# Side-chain replacements in a nanobody designed against an anti-sigma factor antagonist

Target, an anti-sigma factor antagonist from Pseudomonadota: MELRTEESGEVLTLSPRGRIDHTNCDQFLAAIQPHVDRCGGAGVQLVFDLSELEYISSAGLRCFLMAAKQVKPRGGTVAVAAMNPIVHEIFEISRFHLVFPIFATVSEALEQLSRQAPTQGRS

Starting binder, a 121-residue nanobody (VHH): DVQLQESGGGSVQAGGSLTLSCTASGLISSNYYFGWYRQAPGKERELIATIWNGGITNYKDSVQGRFIITRDNTGDNTKSTVTLQMNRLKPEDTAVYYCNTRNGFTGKETWGQGTRVTVSS

Modelled complex:
């Protein structure tokens, strides 16, 4: 499991690759924690780009929930984007779609989380 | 498929309040998010408020603190009602207001036909 990070304006994008399960979820949580600490209080929003995430277990889902529980009280948002059908089904069965804004693409998430998000992003 | 019906528009004096309502039907799952947009005469349509599952909201700065978006969670995944409470209205809030919803997995978008709000000085 690899993790890429990218900042775009006031949105921090975290892009895990591979799988997140009980064997690596503590490593994943430790890797994201510094980024979670920066979100909410300064207006920085958190997006998980799941386009390269192949699988997630219930232990992995808990890491996402723990991130939301830290960011939401600070007034921030934790969103997920670009899930494959397997991961999306796991999120829906676990009712995590009630916890997280879900977007079809990272671009859509960036538009909707901007405080001045354009309804037309192209010219 | 998904259908949206807005209501609650009308005329009001500056400083007044209005409540807009958007009733959605034909939702396939609970994985939809809603937005209110507005279009003033001669201007482009702009997003002013968004609400996601679980009641998470985002507002454009020009309406922050004056407008409140809420979502009725009835437990029926095929229907939802979204409300925009507009307080301390100004003449520059005059616009046609559109409800919009989008499927969070597919990105498929549905628009209402709009409801007119006029704020007189």
């Amino acid at each position: 499991m690899e993790l890429r990070t990218e900042e775009s304006g006031e949105v921090l994008t975290l892009s895990p690759r591979g799988r997140i399960d009980h064997t690596n979820c503590d490593q994943f949580l430790a890797a994201i924690q510094p980024h979670v600490d920066r979100c909410g209080g300064a207006g920085v929003q958190l997006v998980f780009d799941l386009s390269e995430l192949e699988y997630i277990s219930s232990a992995g889902l808990r890491c996402f929930l723990m991130a939301a529980k830290q960011v939401k009280p600070r007034g921030g948002t934790v969103a997920v984007a670009a899930m494959n059908p397997i991961v999306h089904e796991i999120f829906e069965i676990s009712r995590f779609h009630l916890v997280f804004p879900i977007f079809a693409t990272v671009s859509e998430a960036l538009e909707q989380l901007s405080r001045q998000a354009p309804t037309q992003g192209r010219s | 498929d998904v259908q949206l019906q807005e209501s609650g528009g009308g005329s009001v004096q500056a400083g007044g309040s209005l409540t807009l309502s958007c009733t959605a039907s034909g939702l396939i799952s609970s994985n939809y998010y809603f937005g209110w947009y507005r279009q003033a005469p001669g201007k482009e349509r702009e997003l002013i408020a968004t609400i996601w599952n679980g009641g998470i909201t985002n507002y454009k700065d020009s309406v922050q603190g004056r407008f409140i978006i809420t979502r009725d969670n009835t437990g029926d995944n095929t229907k939802s009602t979204v409300t925009l409470q507009m307080n301390r209205l100004k003449p520059e809030d005059t616009a046609v207001y559109y409800c919009n919803t989008r499927n969070g997995f597919t990105g498929k978008e549905t628009w209402g036909q709009g409801t007119r709000v006029t704020v007189s000085s």

The site comprised target helices bearing Pro85, His88, His97, Leu98, Glu108 and Gln112, together with a loop running from Pro101 to Ala104. All three of the binder's complementarity-determining regions (CDRs) contacted it. Residues were numbered sequentially along each chain, without an antibody numbering scheme.

All structures and binding changes were computational predictions, not measurements. Each design was made from, and compared with, the best one so far, termed the template.

## 1. Asn31Asp and Phe105Leu

Binder Asn31 (CDR1) hydrogen-bonded to target His88, and binder Phe105 (CDR3) lay against target Pro85 and His88. The variant's predicted grip was far looser than before. No reliable pose emerged. The added negative charge, the loss of the aromatic ring, or both could have been responsible.

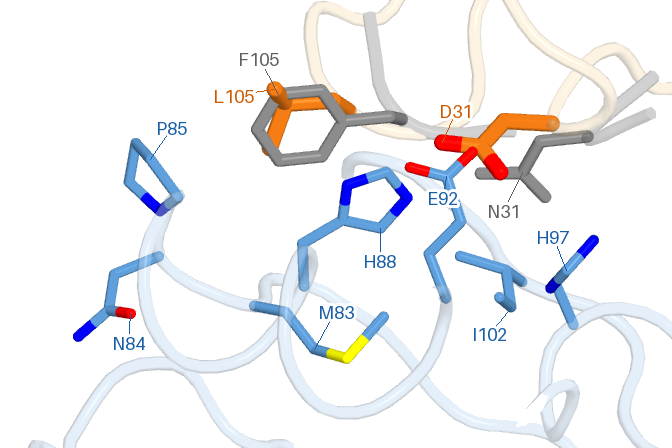
Asn31Asp and Phe105Leu near target Pro85, His88 and His97, with old side chains in gray, new ones in orange and target residues in blue. Dashes in these pictures mark polar contacts in a single prediction; the text counts only contacts that most of the models share.

## 2. Phe105Ser

Binder Phe105, which covered target Pro85 and His88, was replaced alone. Next to the template, the variant was predicted to bind much worse. It could not be placed with confidence. Proline and histidine rings pack well against an aromatic face, which a small, polar serine presumably could not imitate.

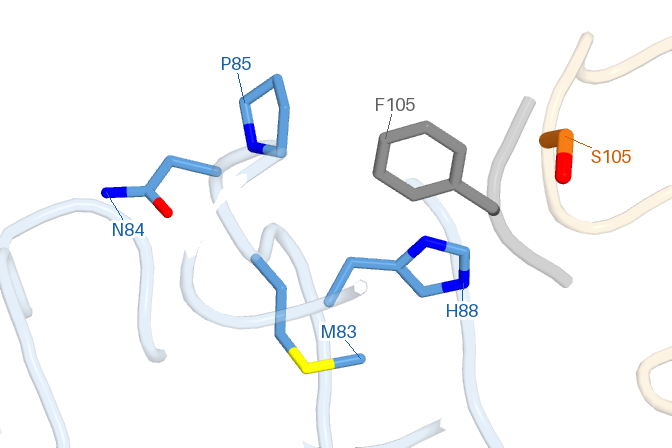
Phe105Ser overlaid on the template's pose, beside target Asn84, Pro85 and His88.

## 3. Gly107Ile

Binder Gly107 (CDR3) only grazed target Ala104 and Glu108. Isoleucine here appeared highly unfavorable to predicted binding. The pose was uncertain. Glycine fits tight spaces and permits unusual backbone angles, so a branched side chain may have crowded the interface or distorted the loop.

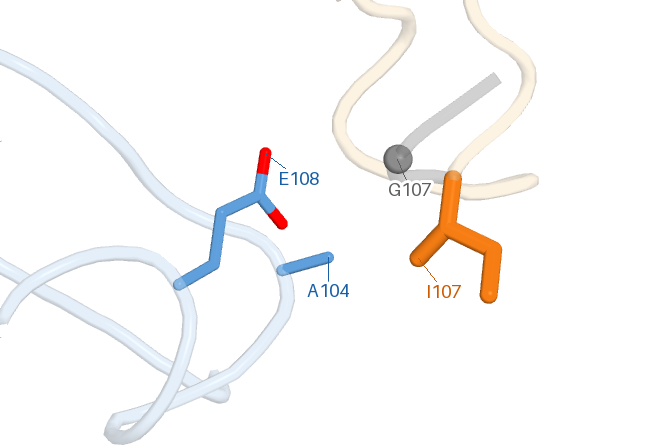
Gly107Ile overlaid on the template's pose, beside target Ala104 and Glu108.

## 4. Gly107Gln

The same binder glycine, at the edge of target Ala104 and Glu108, became glutamine. Relative to the template, this weakened the predicted interaction. Again no dependable pose was found. A flexible, polar side chain cost less than isoleucine, but the two losses suggested a problem with bulk or backbone geometry rather than polarity.

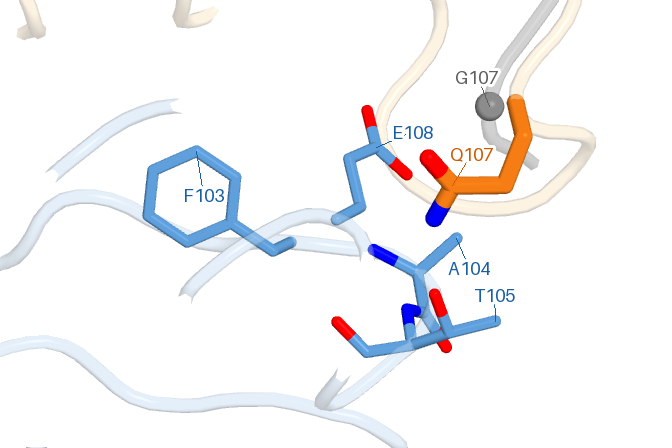
Gly107Gln overlaid on the template's pose, near target Phe103, Ala104 and Glu108.

## 5. Gly54Asn and Gly104Asp

Binder Gly54 (CDR2) brushed target Leu98, while binder Gly104 (CDR3) shared a backbone-to-backbone hydrogen bond with target Ala104. The variant's computed hold on the target was looser. Its placement was unresolved. A side chain at binder position 104 may have hindered the close backbone approach, although the two replacements were not separated.

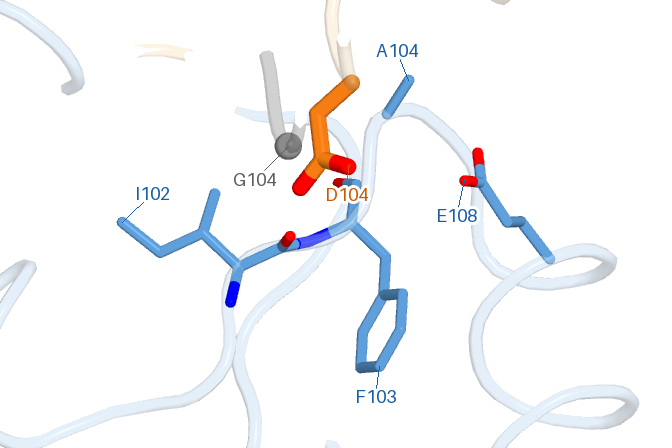
Gly104Asp overlaid on the template's pose, near target Phe103, Ala104 and Glu108.

## 6. Thr50Ser and Phe105Val

Binder Thr50 (CDR2) made marginal contact with target Gln112, and binder Phe105 rested on target Pro85 and His88. This design was predicted to bind far worse than the template. It lacked a credible pose. Valine, though hydrophobic, probably lacked the reach and flat face of phenylalanine; the share owed to Ser50 was unknown.

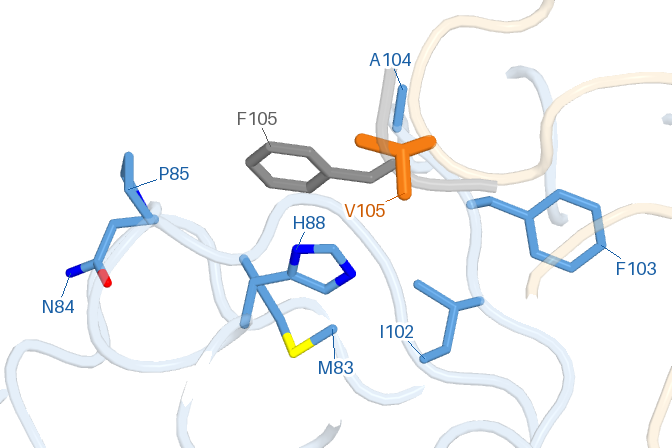
Phe105Val near target Asn84, Pro85 and His88.

## 7. Asn31Ser and Phe105Tyr

Both binder residues met target His88, Asn31 through a hydrogen bond and Phe105 through packing that extended to target Pro85. The pair appeared unfavorable to modelled binding. No trustworthy contacts could be assigned. Serine may have been too short for the hydrogen bond, or the tyrosine hydroxyl may have fitted poorly.

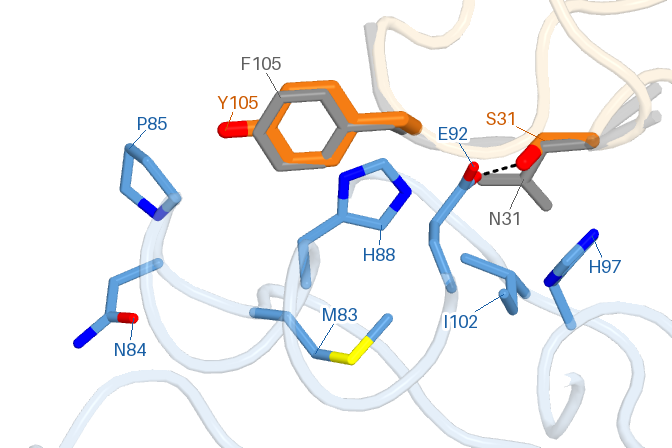
Asn31Ser and Phe105Tyr near target Pro85, His88 and His97.

## 8. Ser30Gly and Arg102Lys

Binder Ser30 (CDR1) hydrogen-bonded to target His97, and binder Arg102 (CDR3) packed against target Glu108 in a salt bridge. Together, the replacements strengthened the predicted interaction, and this design became the template.

Gly30 barely reached target His97, whereas Lys102 kept both the packing and the salt bridge. Elsewhere, binder Asp61 gained a backbone-to-backbone hydrogen bond with target Arg115, and binder Phe105 added contact with target Asn84. The local contacts did not explain the gain. The binder may have settled slightly differently, but neither replacement could be credited alone.

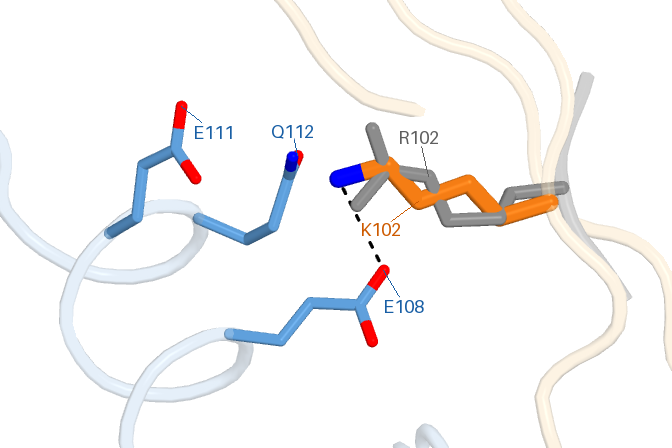
Arg102Lys beside target Glu108, Glu111 and Gln112.

## 9. Asn58Tyr and Gly107Val

Binder Asn58 (CDR2) hydrogen-bonded to the backbone of target Gln112 and Ser114 and leaned on Leu113; binder Gly107 skimmed target Ala104. The variant's predicted grip was much looser. No convincing pose resulted. Tyrosine was unlikely to reproduce the compact amide's bonds, and valine added bulk where side chains had already proved costly, so either could have contributed.

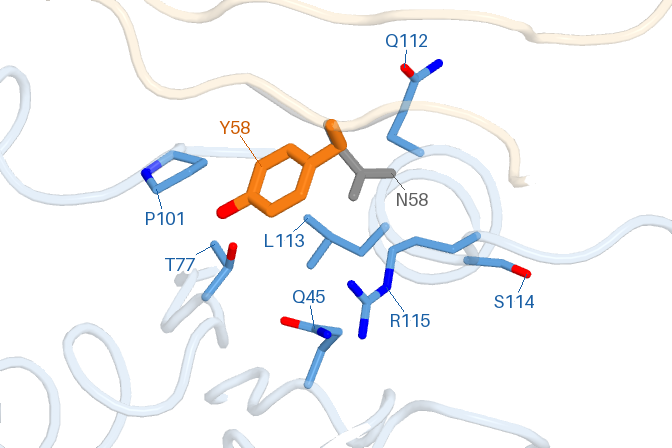
Asn58Tyr overlaid on the template's pose, near target Gln112, Leu113 and Ser114.

## 10. Phe105Tyr

Binder Phe105 now packed against target Asn84, Pro85 and His88. With tyrosine as the sole change, the design was predicted to bind far worse than the template.

Of those three partners, Tyr105 kept only His88. Binder Gly104 gained a backbone hydrogen bond with target Phe103, but the bonds from binder Asn58 to target Ser114 and from binder Asp61 to target Arg115 were lost. The added hydroxyl probably displaced the ring, implying that this patch needed a precise fit as well as an aromatic group.

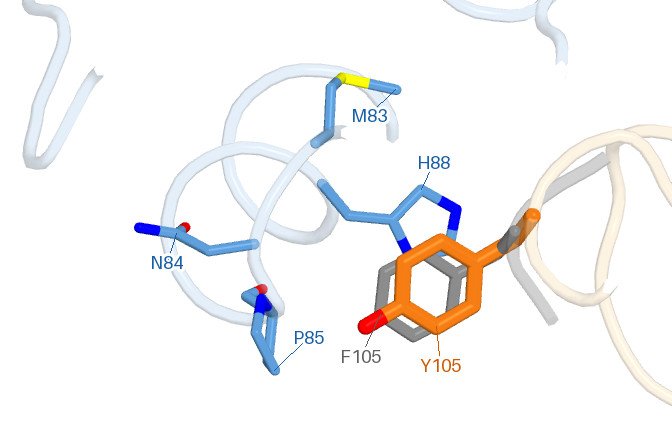
Phe105Tyr beside target Asn84, Pro85 and His88.

## 11. Tyr33Gln and Phe105Tyr

Binder Tyr33 (CDR1) packed against target Phe103 and Gln112 and hydrogen-bonded to Glu108, while binder Phe105 covered target Asn84, Pro85 and His88. The combination appeared strongly unfavorable to predicted binding. Its pose could not be established. Because Tyr105 alone had caused a large loss, little could be inferred about Gln33.

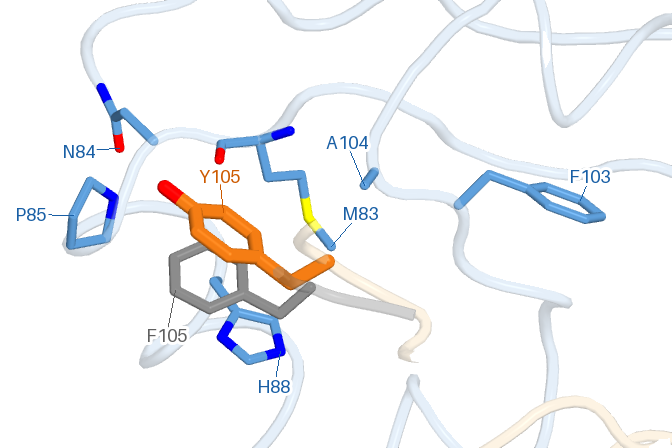
Phe105Tyr overlaid on the template's pose, near target Asn84, Pro85 and His88.

## 12. Thr50Asn and Gly104Met

In this template, binder Thr50 hydrogen-bonded to target Gln112, and binder Gly104 paired with the backbone of target Ala104. The replacements made the computed interaction much weaker. No reliable complex was obtained. Methionine may have obstructed the backbone pairing, as proposed for aspartate, but Asn50 could also have disturbed the bond to the target.

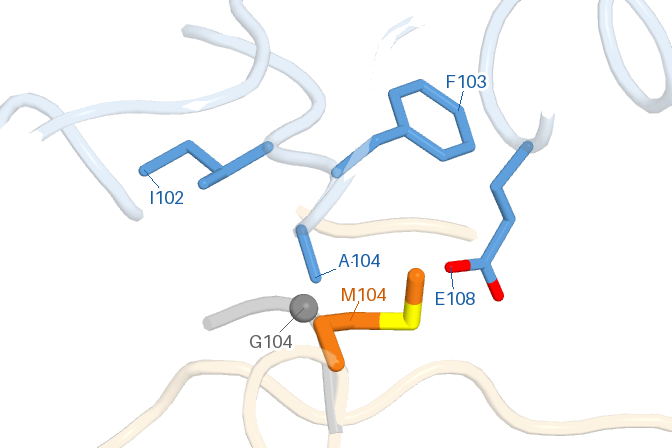
Gly104Met near target Phe103, Ala104 and Glu108.

## 13. Asn53Ser

Binder Asn53 (CDR2) had hydrogen-bonded to the backbone of target His97 in the starting design, but now only grazed His97 and Leu98. The serine variant's predicted grip was tighter, and it became the template. Ser53 restored a hydrogen bond to that backbone, suggesting that the shorter side chain better matched the available gap.

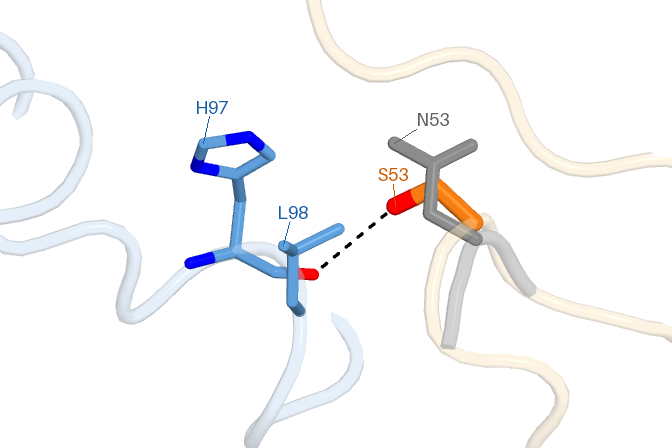
Asn53Ser beside target His97 and Leu98.

## 14. Tyr33His and Trp52Met

Binder Tyr33 contacted target Phe103 and Gln112 and hydrogen-bonded to Glu108. Binder Trp52 (CDR2) lay on a hydrophobic patch formed by target Pro101, Phe103 and Leu113. Next to the template, the variant was predicted to bind worse.

The pose shifted. His33 stayed against target Phe103 but traded the Glu108 bond for one to the Ile102 backbone, and Met52 touched target Phe103 and Gln112, leaving Pro101 and Leu113. Binder Asn31, Ile56 and Asn58 found new contacts, while framework residues Tyr37, Leu47 and Lys60 lost theirs with target Gln112 or Glu111. The original aromatic pair may have held the binder in register, though their individual roles were not resolved.

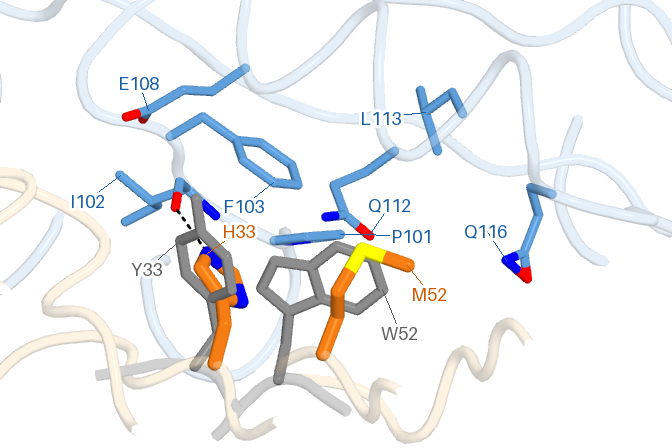
Tyr33His and Trp52Met near target Pro101, Ile102, Phe103, Glu108 and Gln112.

## 15. Gly104Pro and Phe105Asn

Binder Gly104 bonded to the backbone of target Ala104, and the adjacent Phe105 packed against target Asn84, Pro85 and His88. Replacing both appeared very unfavorable to modelled binding. The pose was indeterminate. Proline restricts the backbone and lacks an amide hydrogen, and asparagine offers no ring, so both contacts were plausibly compromised.

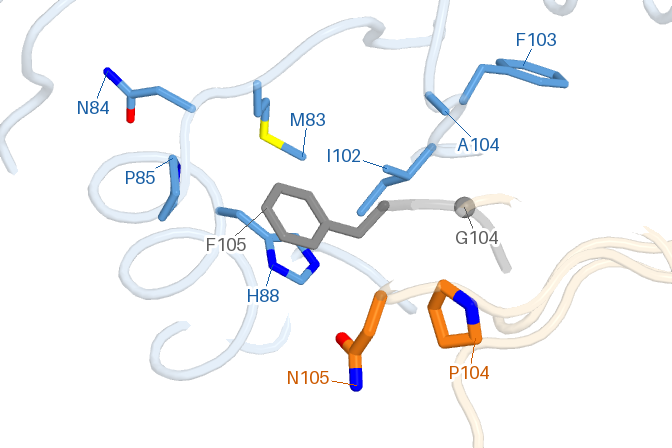
Gly104Pro and Phe105Asn overlaid on the template's pose, near target Pro85, His88 and Ala104.

## 16. Trp52Phe and Lys102Arg

Binder Trp52 covered target Pro101, Phe103 and Leu113, and binder Lys102 formed a salt bridge with target Glu108. Relative to the template, the replacements strengthened the predicted interaction and were retained.

Phe52 and the restored Arg102 kept the same partners, so the contacts did not account for the improvement. The smaller ring may have fitted more snugly, or arginine may have paired better with the carboxylate.

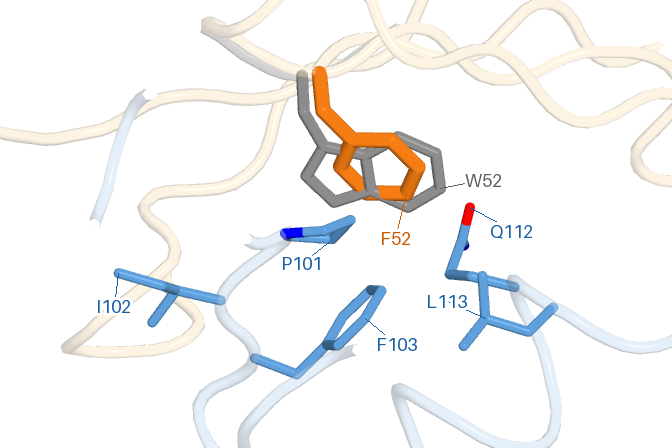
Trp52Phe beside target Pro101, Phe103 and Leu113.

## The best design and what the target favored

Design 16 was the best overall, with a confidently modelled interface and far better predicted binding than the starting nanobody. Its net replacements were Ser30Gly, Trp52Phe and Asn53Ser.

Final binder: DVQLQESGGGSVQAGGSLTLSCTASGLISGNYYFGWYRQAPGKERELIATIFSGGITNYKDSVQGRFIITRDNTGDNTKSTVTLQMNRLKPEDTAVYYCNTRNGFTGKETWGQGTRVTVSS

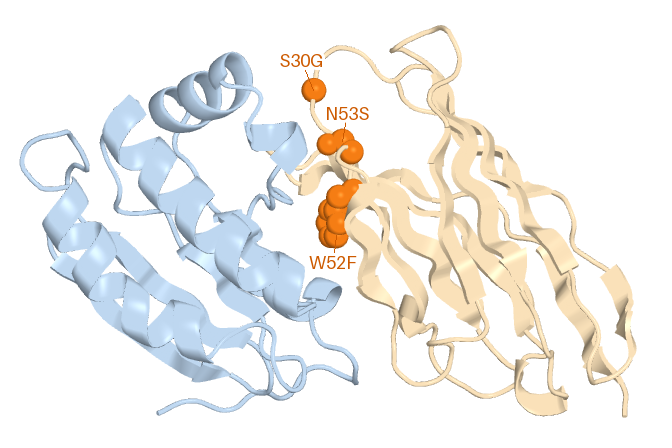
The whole final complex, with the target in pale blue, the binder in pale orange and side chains differing from the start as orange spheres.

The predictions favored aromatic binder residues on two target patches: Phe105 on Asn84, Pro85 and His88, and phenylalanine or tryptophan at position 52 on Pro101, Phe103 and Leu113. Target Glu108 was served by a positive side chain at binder position 102 and by the hydroxyl of Tyr33, whose ring also met target Phe103.

Exposed target backbone suited compact binder residues: Ser53 at His97, Asn58 at Gln112 and Leu113, and Gly104 at Ala104. Binder Tyr37, Leu47 and Thr50 surrounded target Gln112, while Lys60 and Asp61 extended the interface to target Arg115.

The clearest changes to avoid were replacing binder Phe105, even with tyrosine, and adding a side chain at Gly107. The predictions also favored keeping binder Asn31, Tyr33, Thr50, Gly54, Asn58 and Gly104, with less certainty because these were only ever replaced alongside another residue.